The target is a nuclear transport factor 2 family protein from Actinomycetota.

Target sequence: MSVHDDLLELERAAWKAFSSDGDSAAAFYEQVLARHVLMLLPGGLVIDDRAQIVDSMRGAPWTSFELSNERVLQLTEGSAVGAYQATARRGKSDYTALFNSTYVREGDSWRLAVHQQTPV

Starting minibinder sequence: DEDDRAFVFRDEDGELKVYFERRGKPLFLLKVSSPEAAEEAAIALNFEDVEEITYEEFKRYLRR

Structure prediction before any mutation:
């Protein structure tokens, strides 16, 4: 399976977890986060604490999501970026943003090192 | 979710802060540039609302 397919499979699995329940989302991030992680979120929010990132995932699930315009940039043998637009829904509210998920190889696994969201 | 809370307030030094609580536990307490920035963060973190409160109300909430 290509790096392209691997990263997009990880992102789709993440969104499936985000849409299931908060404990599933937290468990997914517990497994996928790199040793060193940085999240850049709307509102100027910067998070680099693994436990806080995992706990932030324990919220109410999104009721649905759609990913589009998926692309992967492999930067090195051990680093690659998955990028896409996502629209997520909860009740009558929608959230649409451009997503950047930068993965690094840690042993035999791709691990999420940087995550950024740009609302549209 | 009744156990998730988001508050924006000015602290004793006049700095605007946002507080996020998830499942009844403190998650983040962060400086924000504006109430609008707090709302953007709340949406991205999947919180329903950010409630504007006073610093005294925030302190009272923490003692509950």
């Amino acid at each position: 399976m290509s790096v392209h397919d691997d990263l997009l499979e990880l992102e789709r699995a993440a969104w499936k977890a985000f849409s299931s329940d908060g404990d599933s989302a937290a468990a997914f991030y517990e497994q996928v986060l790199a040793r060193h992680v940085l999240m850049l979120l709307p509102g100027g929010l910067v998070i680099d604490d693994r436990a806080q990132i995992v706990d932030s995932m324990r919220g109410a699930p999104w009721t649905s999501f759609e990913l589009s315009n998926e692309r992967v940039l492999q930067l090195t043998e051990g680093s690659a970026v998955g990028a896409y637009q996502a629209t997520a829904r909860r009740g009558k509210s929608d959230y649409t943003a451009l997503f950047n998920s930068t993965y690094v190889r840690e042993g035999d696994s791709w691990r999420l090192a940087v995550h950024q969201q740009t609302p549209v | 979710d009744e156990d998730d809370r988001a508050f924006v307030f000015r602290d004793e030094d006049g700095e605007l802060k946002v507080y996020f609580e998830r499942r009844g536990k403190p998650l983040f307490l962060l400086k924000v540039s504006s109430p609008e920035a707090a709302e953007e963060a709340a949406i991205a973190l999947n919180f329903e609302d950010v409630e504007e409160i006073t610093y005294e109300e925030f302190k009272r909430y923490l003692r509950r």

Every structure and change in binding described here is a computed prediction, not a measurement.

## Variant 1: R23→Y

R23→Y is predicted to make the binder bind the target worse. The arginine, in a binder loop, forms a salt bridge with target D23 and a hydrogen bond to the backbone of target R58. Tyrosine still rests against R58 but makes neither bond. Those bonds apparently outweigh the cost of holding two positive arginines close together.

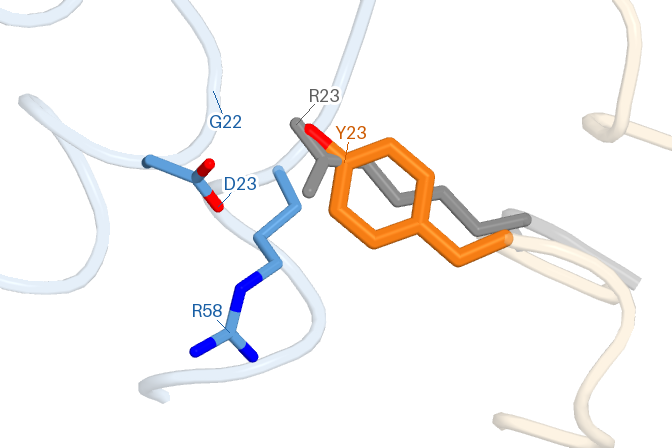
R23→Y beside target G22, D23 and R58, with the old side chain in gray, the new one in orange and target residues in blue. Only one of the repeated predictions is pictured each time, with dashes for its possible hydrogen bonds; the text follows the consensus of the predictions, so the two can differ.

## Variant 2: N46→F

With N46→F, binding holds about steady, per the model. This loop asparagine hydrogen-bonds to target R90 and the backbone of target A60. Phenylalanine gives up R90, bonds to A60 through its own backbone, and settles among target F18, M57, G59 and W62. The added nonpolar contact may roughly repay the lost polar bonds. The starting design remains the current lead.

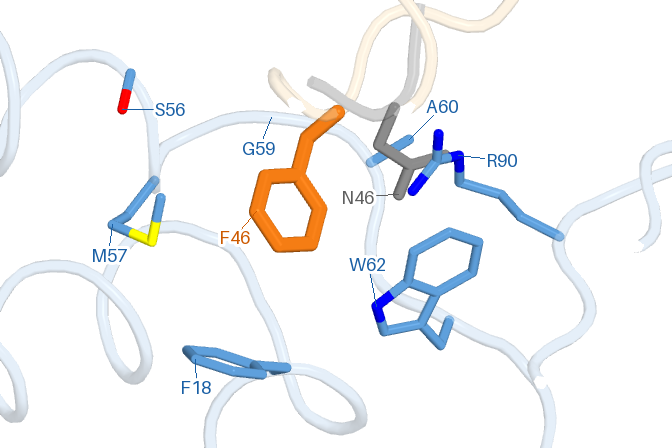
N46→F among target F18, M57, G59, A60, W62 and R90.

## Variant 3: F28→V

Here F28→V is examined, and it enhances predicted binding. On the binder's third strand, phenylalanine lies against target I47, Q52 and S56, whereas valine touches target L45. Binder R22 also gains a hydrogen bond to the backbone of target D55. A small, β-branched side chain suits a strand and may let the surfaces fit together better. This variant becomes the current lead.

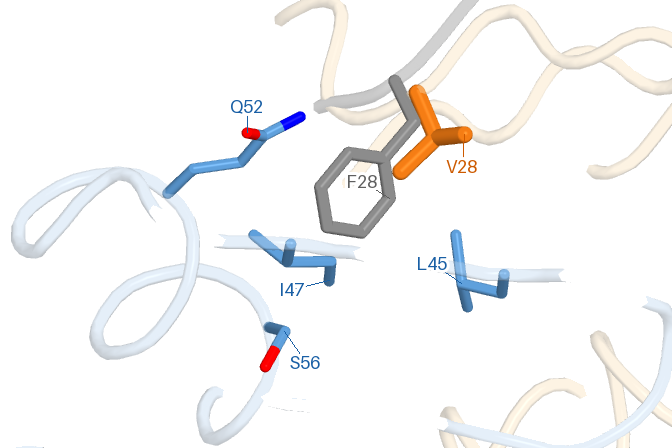
F28→V with target L45, I47, Q52 and S56.

## Variant 4: N46→D

Modelled binding deteriorates sharply after N46→D. Aspartate keeps the hydrogen bond to the backbone of target A60 and forms a salt bridge with target R90, but loses contact with target W62. Since both asparagine and phenylalanine are tolerated, the charge is the likely problem: stripping water from a carboxylate can cost more than a salt bridge returns.

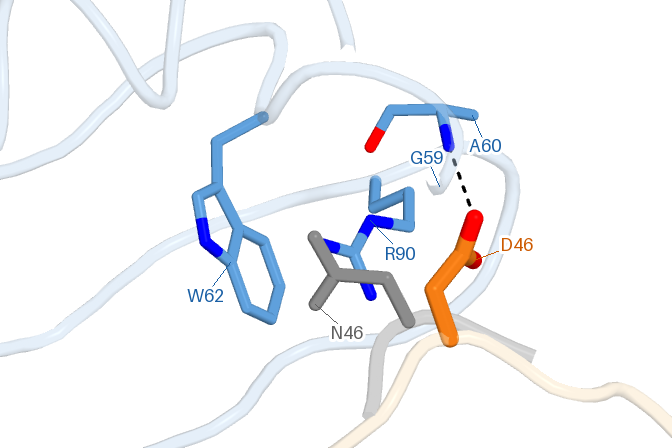
N46→D with target G59, A60, W62 and R90.

## Variant 5: R23→E/E40→G/A41→S

R23→E/E40→G/A41→S makes predicted binding far worse, and no reliable bound arrangement emerges. Glutamate puts a negative charge where the binder had paired with target D23. In the binder's helix, glycine removes the side chain touching target P42, and serine makes the contact with target L45 more polar. Any of these could contribute.

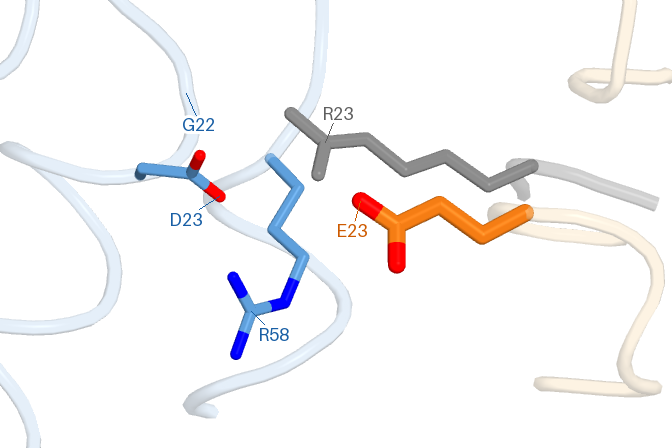
R23→E with target G22, D23 and R58.

## Variant 6: R22→W/A37→E/I43→E

When R22→W/A37→E/I43→E is tried, computed binding drops steeply, and the binder cannot be placed with confidence. In the current lead, R22 on the second strand hydrogen-bonds to the target backbone at D55 and S56, while helix residues A37 and I43 touch target G43 and Y95, respectively. Tryptophan is unlikely to reproduce those bonds, and the glutamates bring charge to uncharged contacts, but the effects cannot be separated.

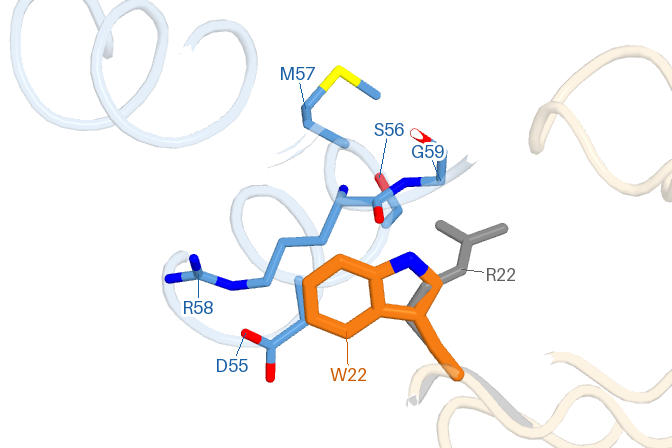
R22→W near target D55 through G59, with the variant laid onto the earlier design's pose.

## Variant 7: L27→H/L30→I/I43→Y

This variant carries L27→H/L30→I/I43→Y, which greatly diminishes predicted binding and leaves the pose uncertain. On the current lead's third strand, L27 lies against target D55 and S56, and L30 against target G44 and L45. Binder I43 meets target Y95. Reshaping all three may spoil the fit, though no single swap can be blamed.

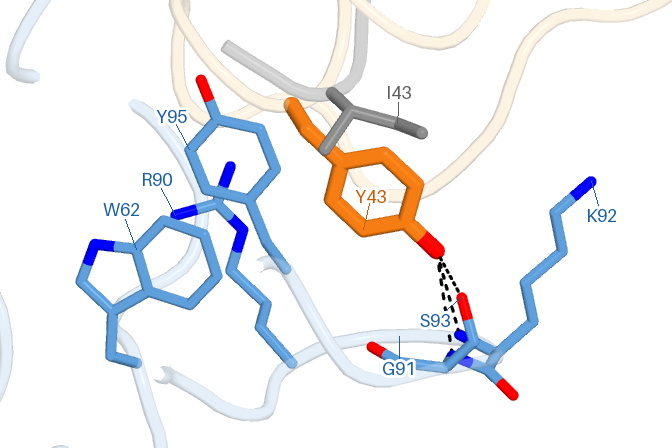
I43→Y with target W62, R90, S93 and Y95.

## Variant 8: R23→Q

After R23→Q, expected binding of the target deteriorates. Like tyrosine, glutamine stays against target R58 but loses both the bond to its backbone and the salt bridge to target D23. A polar, flexible side chain seems insufficient without arginine's charge and reach.

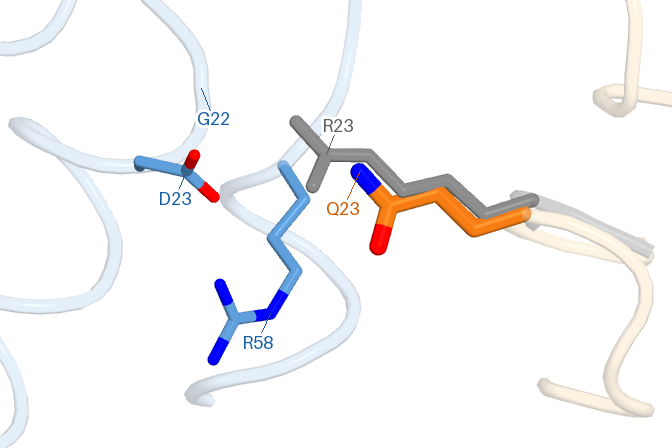
R23→Q with target G22, D23 and R58.

## Variant 9: R22→F

R22→F is predicted to make the design bind far worse, with no dependable pose. A phenyl ring cannot donate the hydrogen bonds that arginine offers to the backbone of target D55 and S56. As the swap stands alone, it suggests that binder R22 anchors the interface.

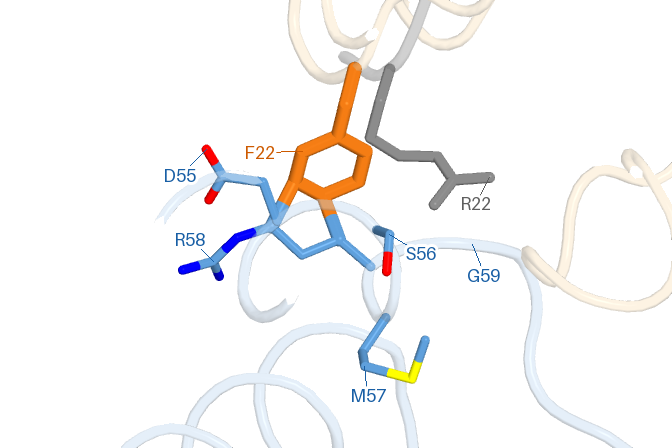
R22→F beside target D55 through G59.

## Variant 10: R22→Y

With R22→Y, binding falls sharply, according to the model. Tyrosine lies against target G59 and A60 without arginine's hydrogen bonds, and the binder shifts. New packing appears elsewhere, but binder R23 loses its bonds to target D23 and R58. R22 thus seems to help position its neighbour as well.

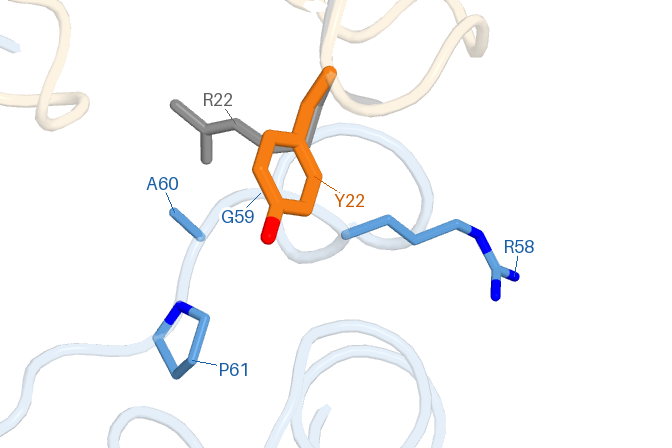
R22→Y near target R58, G59, A60 and P61, with the old binder laid onto the new pose.

## Variant 11: D3→G/A41→L/N46→F

Here D3→G/A41→L/N46→F is examined, and predicted binding is enhanced. In the binder's helix, L41 reaches target P42 as well as the target L45 that alanine touched. Binder F46 nestles among target F18, M57, G59, A60 and W62, with a backbone hydrogen bond to A60. Binder I43 gains contact with target W62 and S93, while position 3 makes no lasting contact before or after.

N46→F alone changes little in the starting design, so the gain may come from the leucine or from the swaps acting together, perhaps aided by binder V28. All three are carried forward in the current lead.

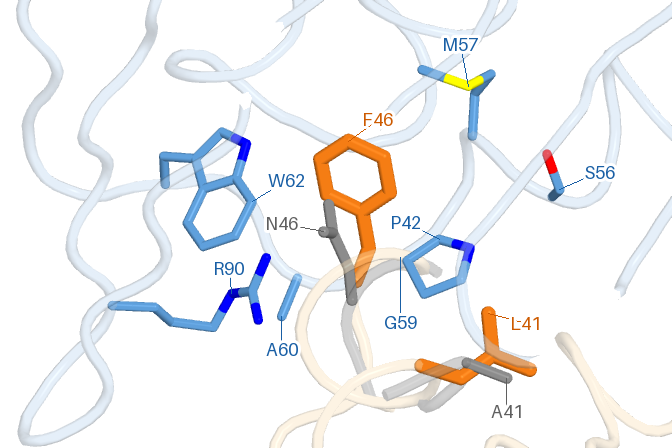
N46→F and A41→L with target P42, M57, G59, A60, W62 and R90.

## Variant 12: K25→H

Computed binding deteriorates greatly after K25→H. The lysine, on the binder's third strand, forms a salt bridge with target D55. Histidine, shorter and mostly uncharged, makes no stable contact, and binder L27 also loses touch with D55. The charge pair probably secures this part of the strand.

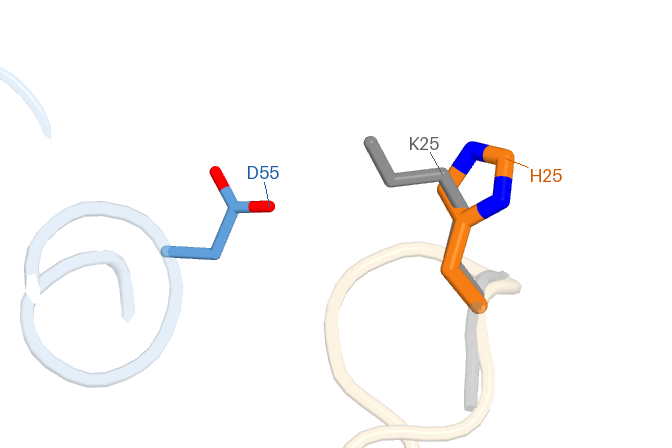
K25→H with target D55.

## Variant 13: E2→P

E2→P makes little difference to predicted binding. Neither residue has a persistent contact with the target from the binder's N-terminal loop, which probably explains the tolerance. The swap is not kept.

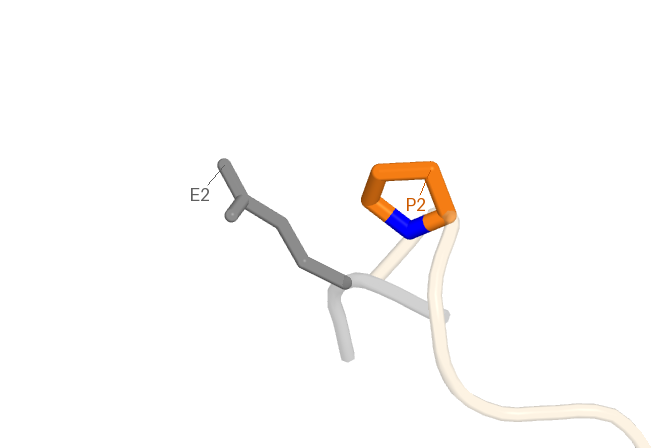
E2→P, with no target residue close enough to be drawn.

## Variant 14: R22→K/L45→M/F47→L

When R22→K/L45→M/F47→L is tried, modelled binding drops steeply. Lysine bonds to the target backbone at S56 and R58 instead of D55 and S56, and binder R23 loses its own bond to R58. Methionine keeps the helix's contact with target L41 and adds target L45 and S56, while binder position 47 retains its backbone bond to target R90. The rearranged hydrogen bonds are a plausible cause, but the lysine is not tested alone.

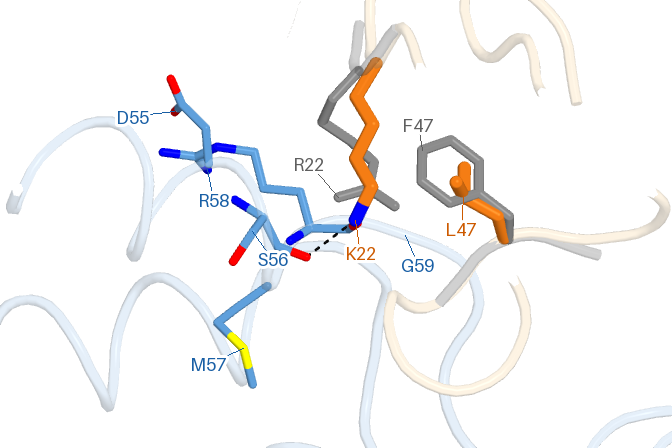
R22→K and F47→L, with target D55 through G59.

## Variant 15: V28→L/K31→Q/E40→V

This variant carries V28→L/K31→Q/E40→V, which strongly diminishes expected binding. Leucine adds a contact with target Q52, valine at 40 adds one with target P42, and glutamine loses only a glancing touch on target G43. Elsewhere, the salt bridge from binder K25 to target D55 disappears. That loss may matter more than the added packing, though which swap causes it is unclear.

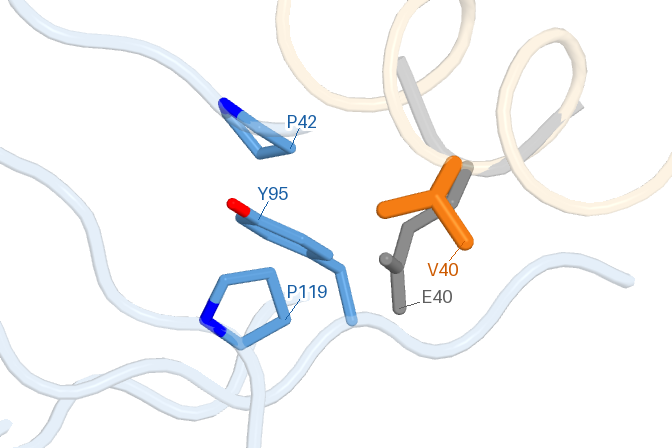
E40→V with target P42, Y95 and P119.

## Variant 16: R22→S/E40→F/L41→M

After R22→S/E40→F/L41→M, predicted binding deteriorates severely, and no convincing complex forms. The helix swaps alter side chains that meet target P119, P42 and L45. Serine is probably too short to replace arginine's bonds to the target backbone, which might suffice to explain the result, although the other swaps may contribute.

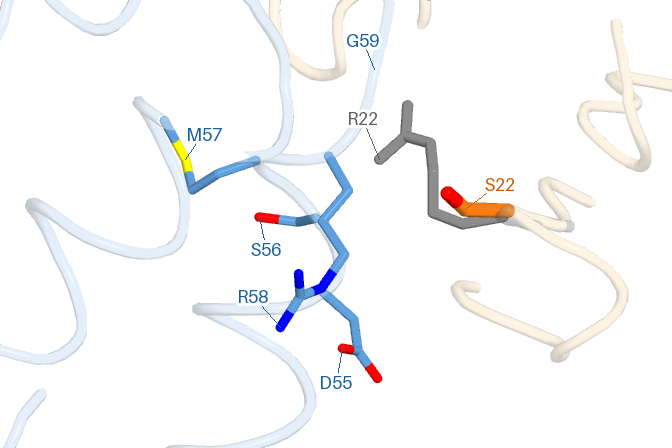
R22→S near target D55 through G59, with the variant laid onto the earlier design's pose.

## Variant 17: V28→Q

V28→Q is expected to make the design bind far worse. Glutamine still touches target L45 and adds a hydrogen bond to target Q52, but binder L27 loses contact with target D55. As with phenylalanine and leucine, a longer side chain reaches Q52 in a design that fares worse, suggesting that compactness matters here.

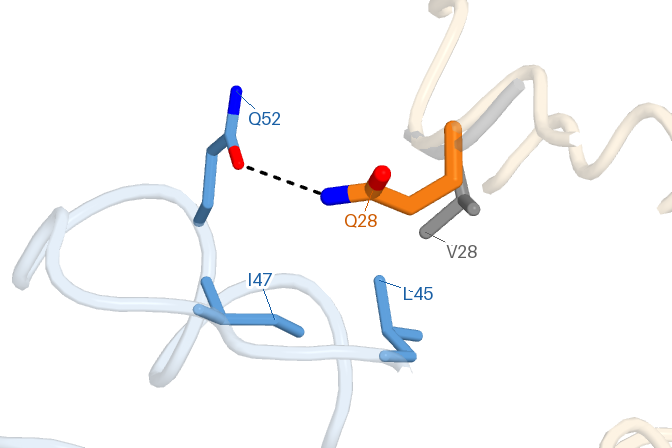
V28→Q with target L45, I47 and Q52.

## Variant 18: E40→D

With E40→D, binding drops sharply, per the model. Aspartate keeps the contact with target P119 and adds target P42, yet binder K25 loses its salt bridge to target D55, and binder I43 parts from target S93. Aspartate is shorter and less suited to a helix, so it may alter how the binder sits. The local contacts alone do not explain so large a loss.

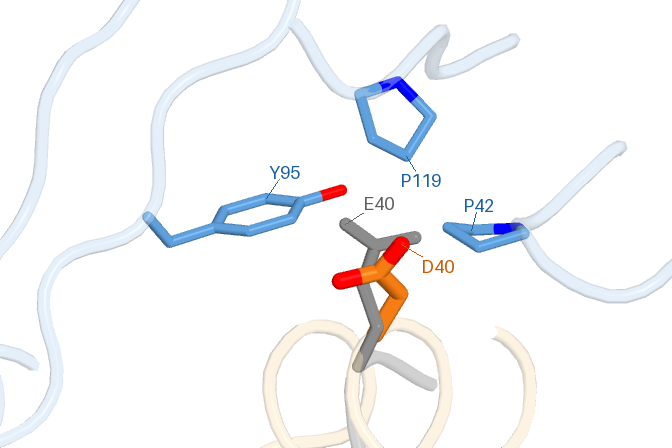
E40→D with target P42, Y95 and P119.

## Variant 19: A44→L

Here A44→L is examined. It greatly diminishes predicted binding, and the binder's placement becomes uncertain. Alanine's methyl group points from the helix against target P42 and Y95, where there is probably too little room for leucine.

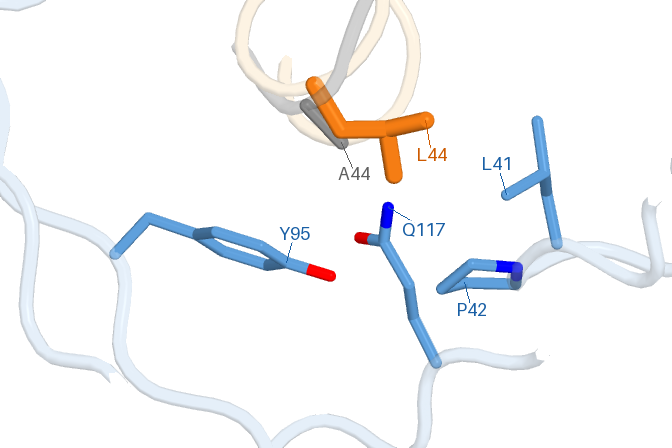
A44→L with target L41, P42, Y95 and Q117.

## What the target wants

The best design is variant 11, which carries D3→G/F28→V/A41→L/N46→F and is predicted to bind far better than the starting design.

Final sequence: DEGDRAFVFRDEDGELKVYFERRGKPLVLLKVSSPEAAEELAIALFFEDVEEITYEEFKRYLRR

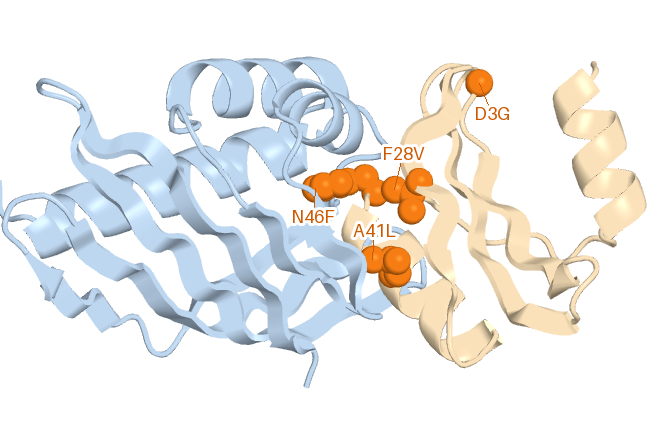
The final complex, with the target in pale blue, the binder in pale orange and the side chains that differ from the start as orange spheres.

The predictions favor three long, positively charged binder residues: R22 for the target backbone at D55 and S56, R23 for target D23 and the backbone of R58, and K25 for the side chain of target D55. Every variant that replaces one of them fares worse.

They also favor nonpolar side chains sized to each site. Compact valine suits binder position 28 against target L45, and alanine suits position 44 against target P42 and Y95. There is room for leucine at 41, over target P42 and L45, and phenylalanine at 46, beside target F18, M57 and W62, though their benefit appears only in a combined variant. Binder L27, L30, I43 and L45 complete the packing, and glutamate is the preferred residue among those tried at 40.

The changes to avoid in the binder are aromatic rings at 22, loss of positive charge at 23 or 25, longer side chains at 28 or 44, and aspartate at 40 or 46. An added hydrogen bond or salt bridge does not by itself improve predicted binding, and the favored designs keep the existing polar anchors in place.